# Designing a nanobody against a Vibrio DUF1449 protein

The target was a DUF1449 family protein from Vibrio, possibly a single domain of it.

Target sequence: SFYSSSFLNQHLSSVFLMVSELVSIPVNFYLSLYISAKLLSPLAPLFDKSKAFAKVDFIGMKAKVHSSEVNSQRGEIIVHHNGSEFLLDARILESDAPIEYGNDVVIVSLNKQKKYYIINQ

Starting nanobody, numbered sequentially like the target: QVQLQESGGGSVQAGGSLTLSCAASGYTSSILEMGWFRQAPGKENEGVAAIDTGDGDTTYADSVKGRFTISRDNAKDTVYLRMNSLKPEDTAIYYCASLSRSSRPRLLRLYWGQGTQVTVSS

Predicted starting complex, target first:
């Protein structure tokens, strides 16, 4: 059996290091570009968040009640999207019970006059 | 805290032009971006164009690129949407909207105008 571990470890170690060095330069460069693109893509709204404004659609997103409550007459919610928080006016249907501060809600629609979002639980 | 008033809507024949205005008032120094959305009957709300109030960079929906131009005047409280080469599918209520800072630095607030009708007949 081969228990001359010193020779095999040195040889395998040297070959592994040479291959890893030759591969690591282009891999690290590509990973750096990829990671930078991925990090900047989710952060693009933070850096250029005002430039993405027209393409933001909150329907279907989760949010939290920010005001003391949301009822059919008043309320505010906060939704997180692309690293930013958005404070939106929100209402529930008159048939629904008010939803208190801190509860999770889902944004269902924007009302016809664009004054508030309809939410439910 | 921010109020938006649209104007300039109306009827025009296909191929024609219109310019919409949106005047902002109130706490306008908080505004980071202003833009236009539209909604046709039976259709989903669609973002049209937006302009950054700081650097003036613009964005457009693909359906209007090359035909619509958003701009902002020197007073920085009014934005315009110049709509050229209008098509019947551009018929909608156009809403001005603003994205503004609120009390926390990462918390943004959205304000809407009342809308102005644009009708393009064939």

Structures and outcomes alike were computed rather than measured, with each change's effect inferred from a structure prediction model's assessment of the interface.

## The CDR3 loop

After Leu99Ser+Arg109Ile, both in CDR3, the first candidate was predicted to hold the target far more loosely than the starting design did. Binder Leu99 had rested against target Phe53 and Phe86, while Arg109 had formed salt bridges with target Glu76 and Asp89 and lain along Leu87. The candidate could not be placed reliably, so its contacts were unknown. Serine offers little nonpolar surface and isoleucine no charge, and either loss could have mattered.

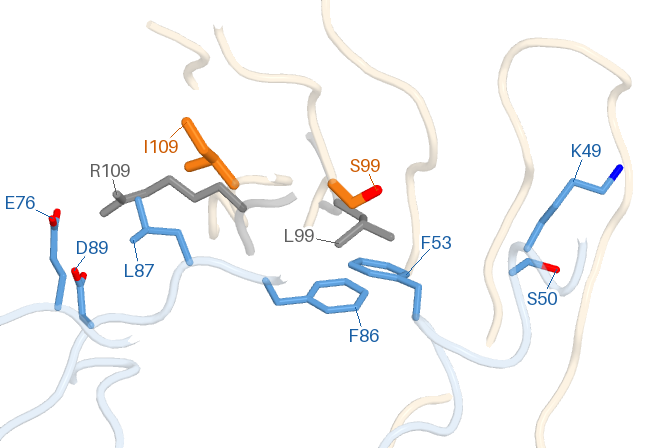
Leu99Ser+Arg109Ile with target Phe53, Glu76, Phe86 and Asp89, showing old side chains in gray, new ones in orange and target residues in blue. The close-ups each come from a single predicted structure, whose polar contacts are dashed; the text follows the consensus of the predictions, so the two can differ.

Arg104Leu+Arg109Trp left the nanobody a weaker predicted binder. Arg104, also in CDR3, had paired with target Glu85, so both substitutions removed a positive charge facing an acidic side chain. Again no dependable binding arrangement emerged. Nonpolar residues probably suited these acidic partners poorly, though the individual effects could not be separated.

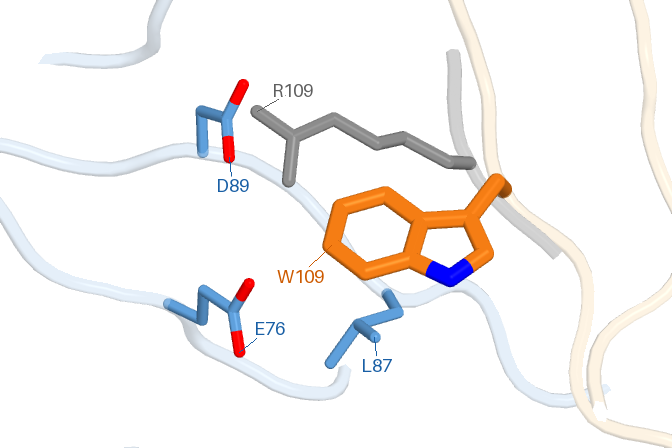
Arg109Trp with target Glu76, Leu87 and Asp89.

With Leu108Asp+Leu110Ala in CDR3, predicted binding went down sharply. Binder Leu108 had made backbone hydrogen bonds with target Glu85 and Leu87, in the manner of paired β-strands, and its side chain had touched Phe86. Binder Leu110 had met target Phe53. The candidate's position was uncertain, but placing a charge by one aromatic ring and shortening the side chain by another plausibly cost hydrophobic contact.

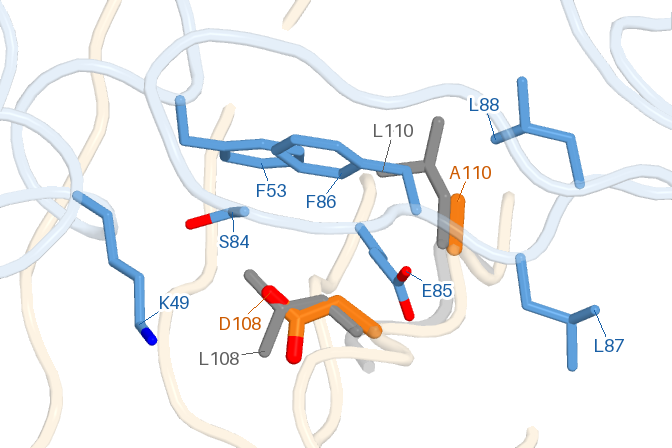
Leu108Asp+Leu110Ala, laid onto the earlier design's pose, with target Phe53, Glu85, Phe86 and Leu87.

The binder was next altered by Leu32Ala+Arg106Asn, and its predicted grip tightened. Position 32, in CDR1, made no steady target contact as either residue. Position 106, in CDR3, kept its backbone hydrogen bond with target Glu85, a bond that needs no particular side chain. These contacts did not explain the gain. Both substitutions were carried forward in the new running best.

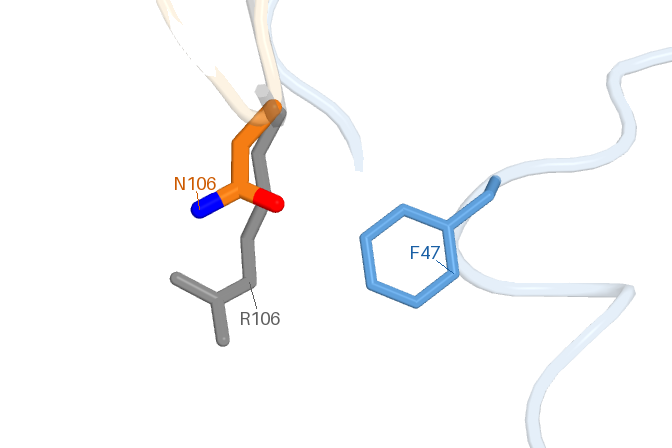
Arg106Asn with target Phe47.

After Asn106Tyr+Leu108Phe, the modelled hold was looser than that of the running best. Both CDR3 positions kept their backbone bonds to the target strand, but the side chain at 108 now met target Pro42 instead of Phe86. The binder shifted, and its Glu33 and Leu99 lost contact with target Phe53. The added bulk may have unseated it even though the strand pairing survived.

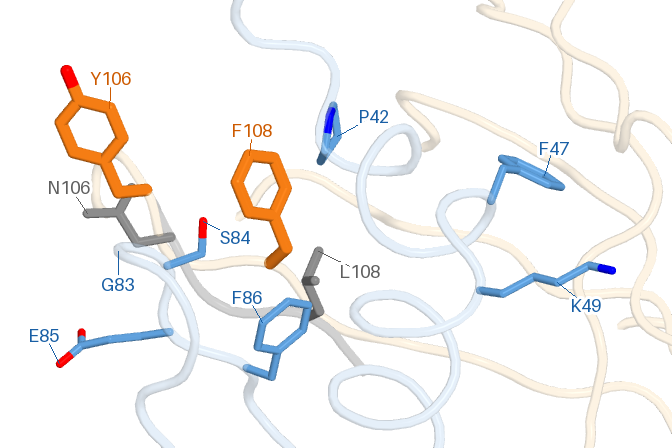
Asn106Tyr+Leu108Phe with target Pro42, Glu85 and Phe86.

## CDR1, CDR2 and the target's helical region

Glu33Trp+Ser98Lys made for a weaker binder in the prediction. In CDR1, Glu33 had lain against target Ser50 and Phe53, whereas tryptophan met Lys49 instead. In CDR3, Ser98 had grazed target Phe53, and lysine found no lasting partner. Both larger side chains thus gave up contact with Phe53, which may have contributed to the decline.

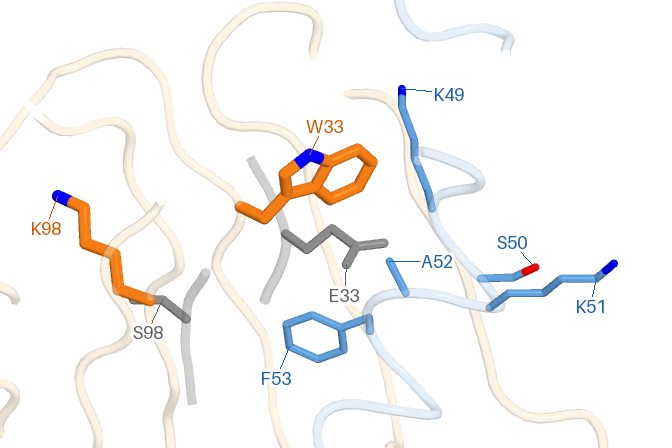
Glu33Trp+Ser98Lys with target Lys49, Ser50 and Phe53.

With Gly35Asn+Arg109Pro, expected binding fell steeply. At CDR1 position 35, asparagine only brushed target Phe53, as glycine had. Pro109 touched target Leu87 but could not replace arginine's salt bridges with Glu76 and Asp89. The binder also moved, separating its Glu33 from target Phe53. The lost charge pairing was a likely cause, although proline also constrains the backbone and neither substitution was tested alone.

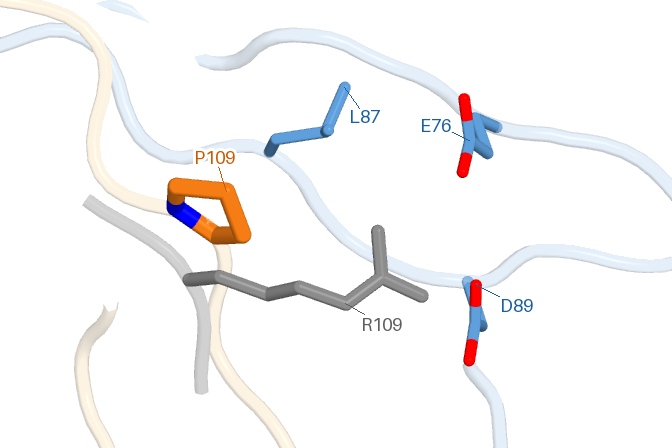
Arg109Pro with target Glu76, Leu87 and Asp89.

The binder was then changed by Asp52Thr alone, in CDR2, which loosened its computed grip. Aspartate had made glancing contact with target Lys49 and Ser50, while threonine made no steady contact. The pose shifted and binder Leu99 left target Phe53. A negative charge near the lysine may have helped position the nanobody, even without a salt bridge.

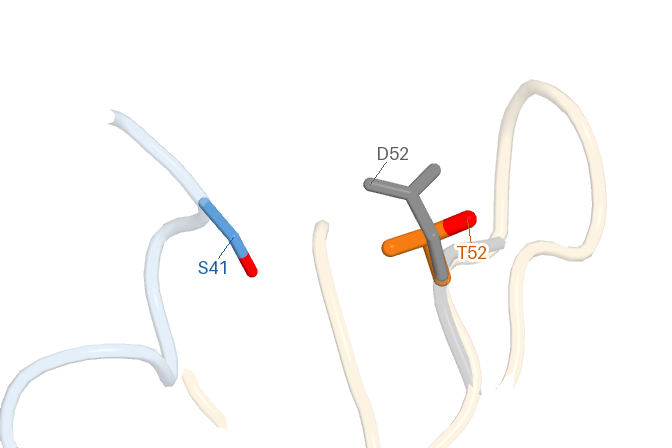
Asp52Thr, with the old binder laid onto the new pose and target Ser41 drawn.

After Gly35Leu, the binder was predicted to hold on more tightly than the running best did. Leucine pressed against target Phe53, which glycine had scarcely reached, and the binder settled differently. Its Glu33, Phe37 and Leu99 came away from Phe53, but Glu33 gained a salt bridge with target Lys55, Thr59 met target Ala52, and Leu99 reached target Val56. The added nonpolar bulk apparently favored a better overall seating. This candidate became the running best.

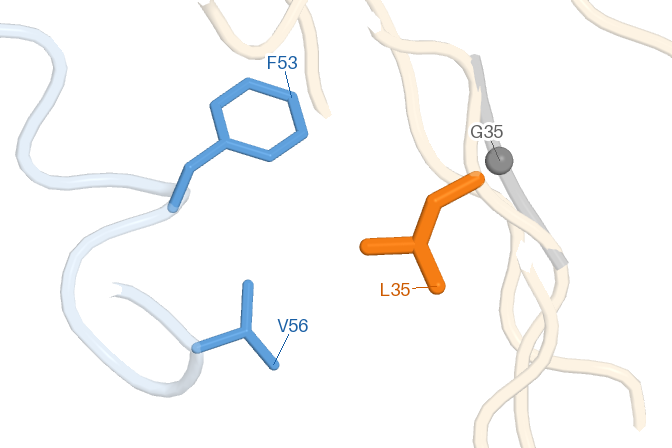
Gly35Leu with target Phe53 and Val56, the old binder laid onto the new pose.

## Binder position 110 in CDR3

Leu110Ile left the nanobody an about equally good predicted binder. Leucine now only skimmed target Phe58, Leu87, Leu88 and Tyr117. Isoleucine sat more firmly against target Val56 and Phe58, and binder Phe37 regained target Phe53. This largely hydrophobic patch seemed to accept either isomer, and the extra contact brought no clear benefit. The running best kept its leucine.

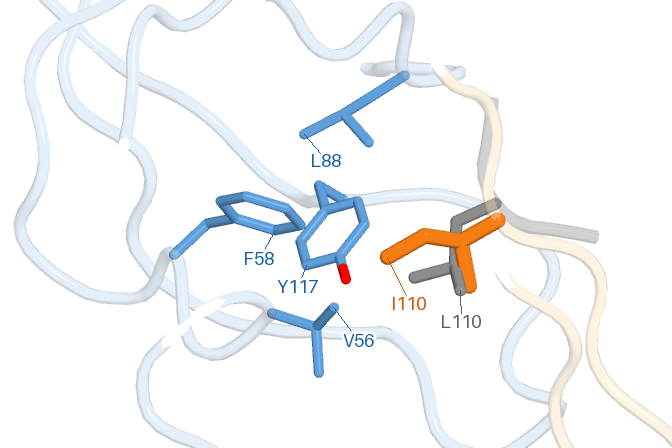
Leu110Ile with target Val56, Phe58, Leu88 and Tyr117.

With Leu110Asp, predicted binding dropped greatly. Aspartate touched and hydrogen-bonded to target Tyr117, and framework residues Gln39 and Tyr95 gained contacts around target Lys112 and Gln113. However, binder Leu35 lost target Phe53, and Arg109 lost its salt bridge with target Glu76. A carboxylate is costly to strip of water, and the new hydrogen bonds probably could not compensate for placing one among nonpolar residues.

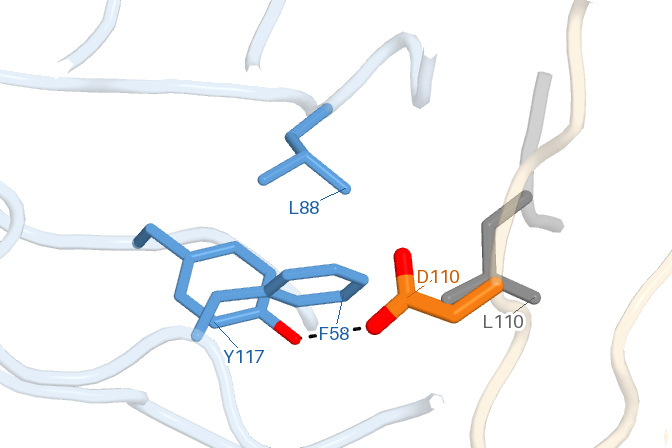
Leu110Asp with target Phe58, Leu88 and Tyr117.

## Binder positions 99 and 108 and their surroundings

The binder was altered by Leu99Ile+Leu108Tyr, and its modelled grip became tighter. Position 99 kept target Val56 and exchanged Phe86 for Lys55. Tyr108 retained the backbone bonds and the contact with target Phe86 while extending to Ser84. Binder Asn106 also touched and hydrogen-bonded to Ser84, and binder Leu110 reached target Val56, although Leu107 lost target Phe86 and Leu87. Closer engagement around Ser84 and Val56 may explain the gain, which belonged to the pair. Both substitutions entered the running best.

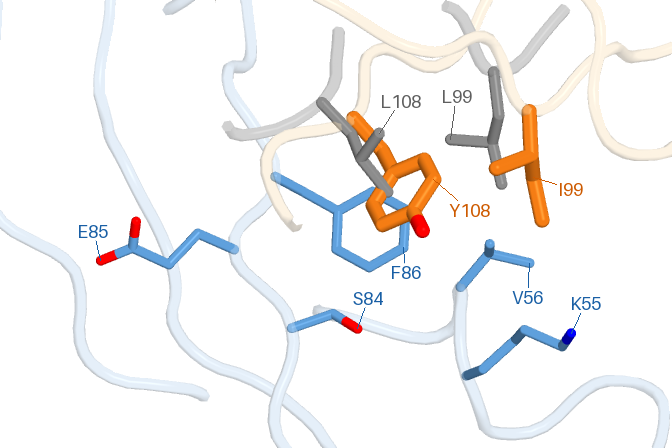
Leu99Ile+Leu108Tyr with target Lys55, Val56, Ser84, Glu85 and Phe86.

After Glu33Tyr+Tyr108His, the expected hold was much looser than that of the running best. Tyr33 met target Phe47, giving up the salt bridge with Lys55. His108 kept the backbone bonds and target Phe86 but no longer reached Ser84. Binder Thr59 lost target Ala52, and Ile99 moved from target Val56 to Phe86. New contacts from binder Leu107 to target Ile78 and Leu87 apparently did not offset these losses.

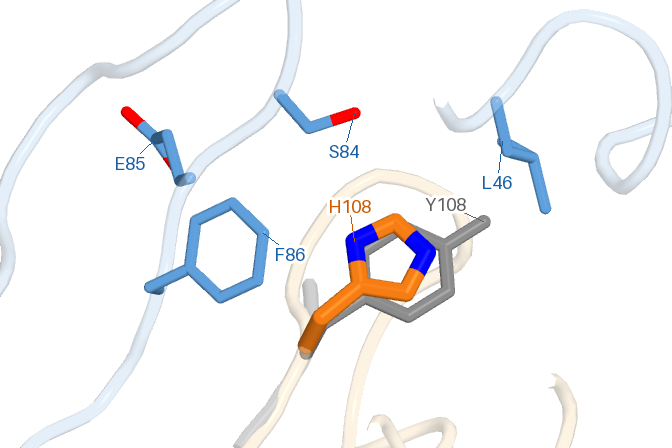
Tyr108His with target Ser84, Glu85 and Phe86, the old binder laid onto the new pose.

Ile99Trp+Tyr108Trp produced a far weaker predicted binder. Trp99 met target Ala52, Phe58 and Phe86 instead of Lys55 and Val56. Trp108 preserved the strand pairing and target Phe86 but exchanged Ser84 for Ala44. Despite some gains elsewhere, binder Glu33 lost its salt bridge, Thr59 lost target Ala52, and framework Trp112 parted from target Leu110. The indole rings were perhaps too large for the previous fit.

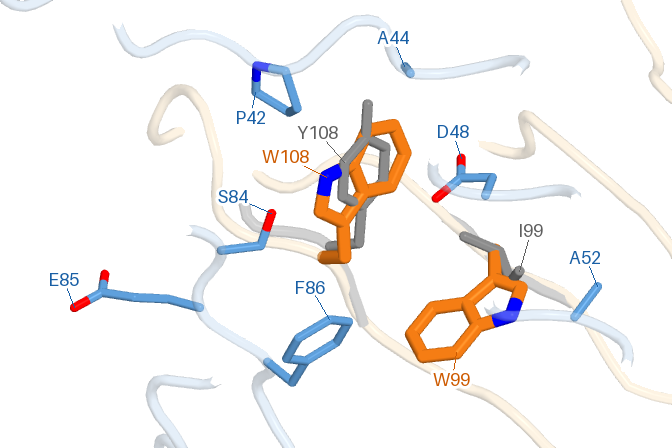
Ile99Trp+Tyr108Trp with target Ala44, Ala52, Ser84 and Phe86, the old binder laid onto the new pose.

With Leu35Pro+Tyr108Phe, computed binding went down. Phe108 reproduced tyrosine's contacts with target Ser84 and Phe86 and its backbone bonds. Leu35 had by now only lightly touched target Ala52 and Phe53, and proline lost even that. The binder shifted, breaking its links from Glu33, Thr59 and Ile99 to target Lys55, Ala52 and Val56, respectively. This suggested that proline had disturbed the seating, though a role for the missing hydroxyl was not excluded.

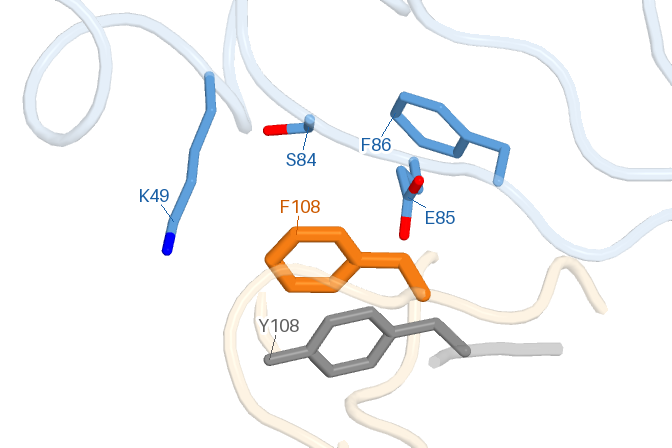
Tyr108Phe with target Ser84, Glu85 and Phe86.

The binder was changed by Ile99Phe+Arg104Val, which greatly loosened its predicted grip. Phe99 kept target Val56 but traded Lys55 for Phe86, while Val104 lost the salt bridge with target Glu85 and found no replacement. Binder Leu107 gained target Ile78 and Phe86, and binder Leu110 moved from target Val56 to Leu88. The lost charge, the larger ring or both could have been responsible.

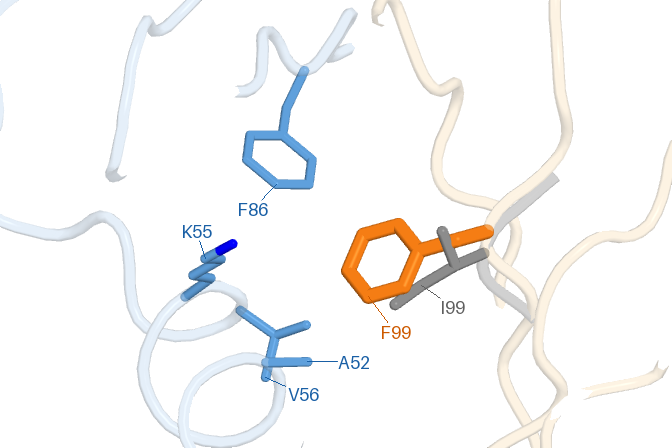
Ile99Phe with target Ala52, Lys55, Val56 and Phe86.

## What the target wants from a binder

The best design overall carried Leu32Ala+Gly35Leu+Leu99Ile+Arg106Asn+Leu108Tyr. Its interface was modelled with confidence, and it was predicted to bind far better than the starting nanobody.

Final sequence: QVQLQESGGGSVQAGGSLTLSCAASGYTSSIAEMLWFRQAPGKENEGVAAIDTGDGDTTYADSVKGRFTISRDNAKDTVYLRMNSLKPEDTAIYYCASISRSSRPNLYRLYWGQGTQVTVSS

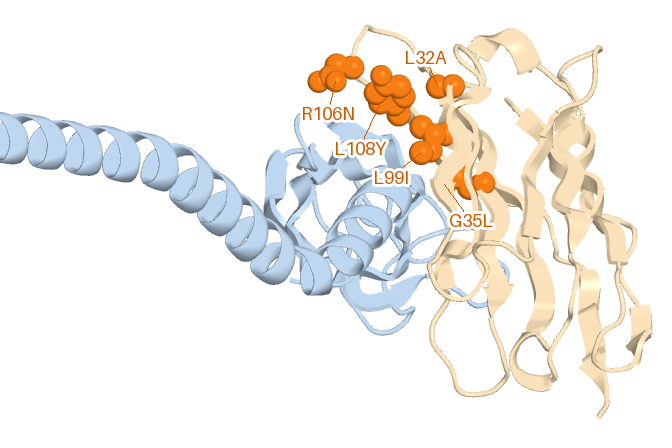
The final complex, with the target in pale blue, the binder in pale orange and the side chains that differ from the start as orange spheres.

The predictions favored a CDR3 whose backbone, at positions 106 and 108, paired with target Glu85 and Leu87. Several weaker candidates kept this pairing, so side chains mattered too. The best design had Asn106 hydrogen-bonding to target Gly83 and Ser84, and Tyr108 covering Ser84 and Phe86.

Complementary charges were also favored: binder Arg104 for target Glu85, Arg109 for Glu76 and Asp89, and Glu33 for Lys55. Every candidate that replaced one of these fared worse, though always with a second substitution present. At binder position 52, aspartate was preferred to threonine.

Near target Phe53, Val56 and Phe58, the predictions favored medium-sized aliphatic side chains: leucine at binder position 35, isoleucine at 99 alongside Tyr108, and leucine or isoleucine at 110. The framework completed the interface, with Phe37 against target Val56, Trp112 against target Leu110, and Gln39, Tyr95 and Trp112 around target Lys114.

The clearest thing to avoid was aspartate at binder position 110. On the weaker evidence of paired substitutions, the predictions also disfavored aromatic rings at 33 or 99, proline at 35 or 109, and aspartate, histidine or tryptophan at 108. New contacts were no assurance of better predicted binding, particularly when they came at the expense of a salt bridge.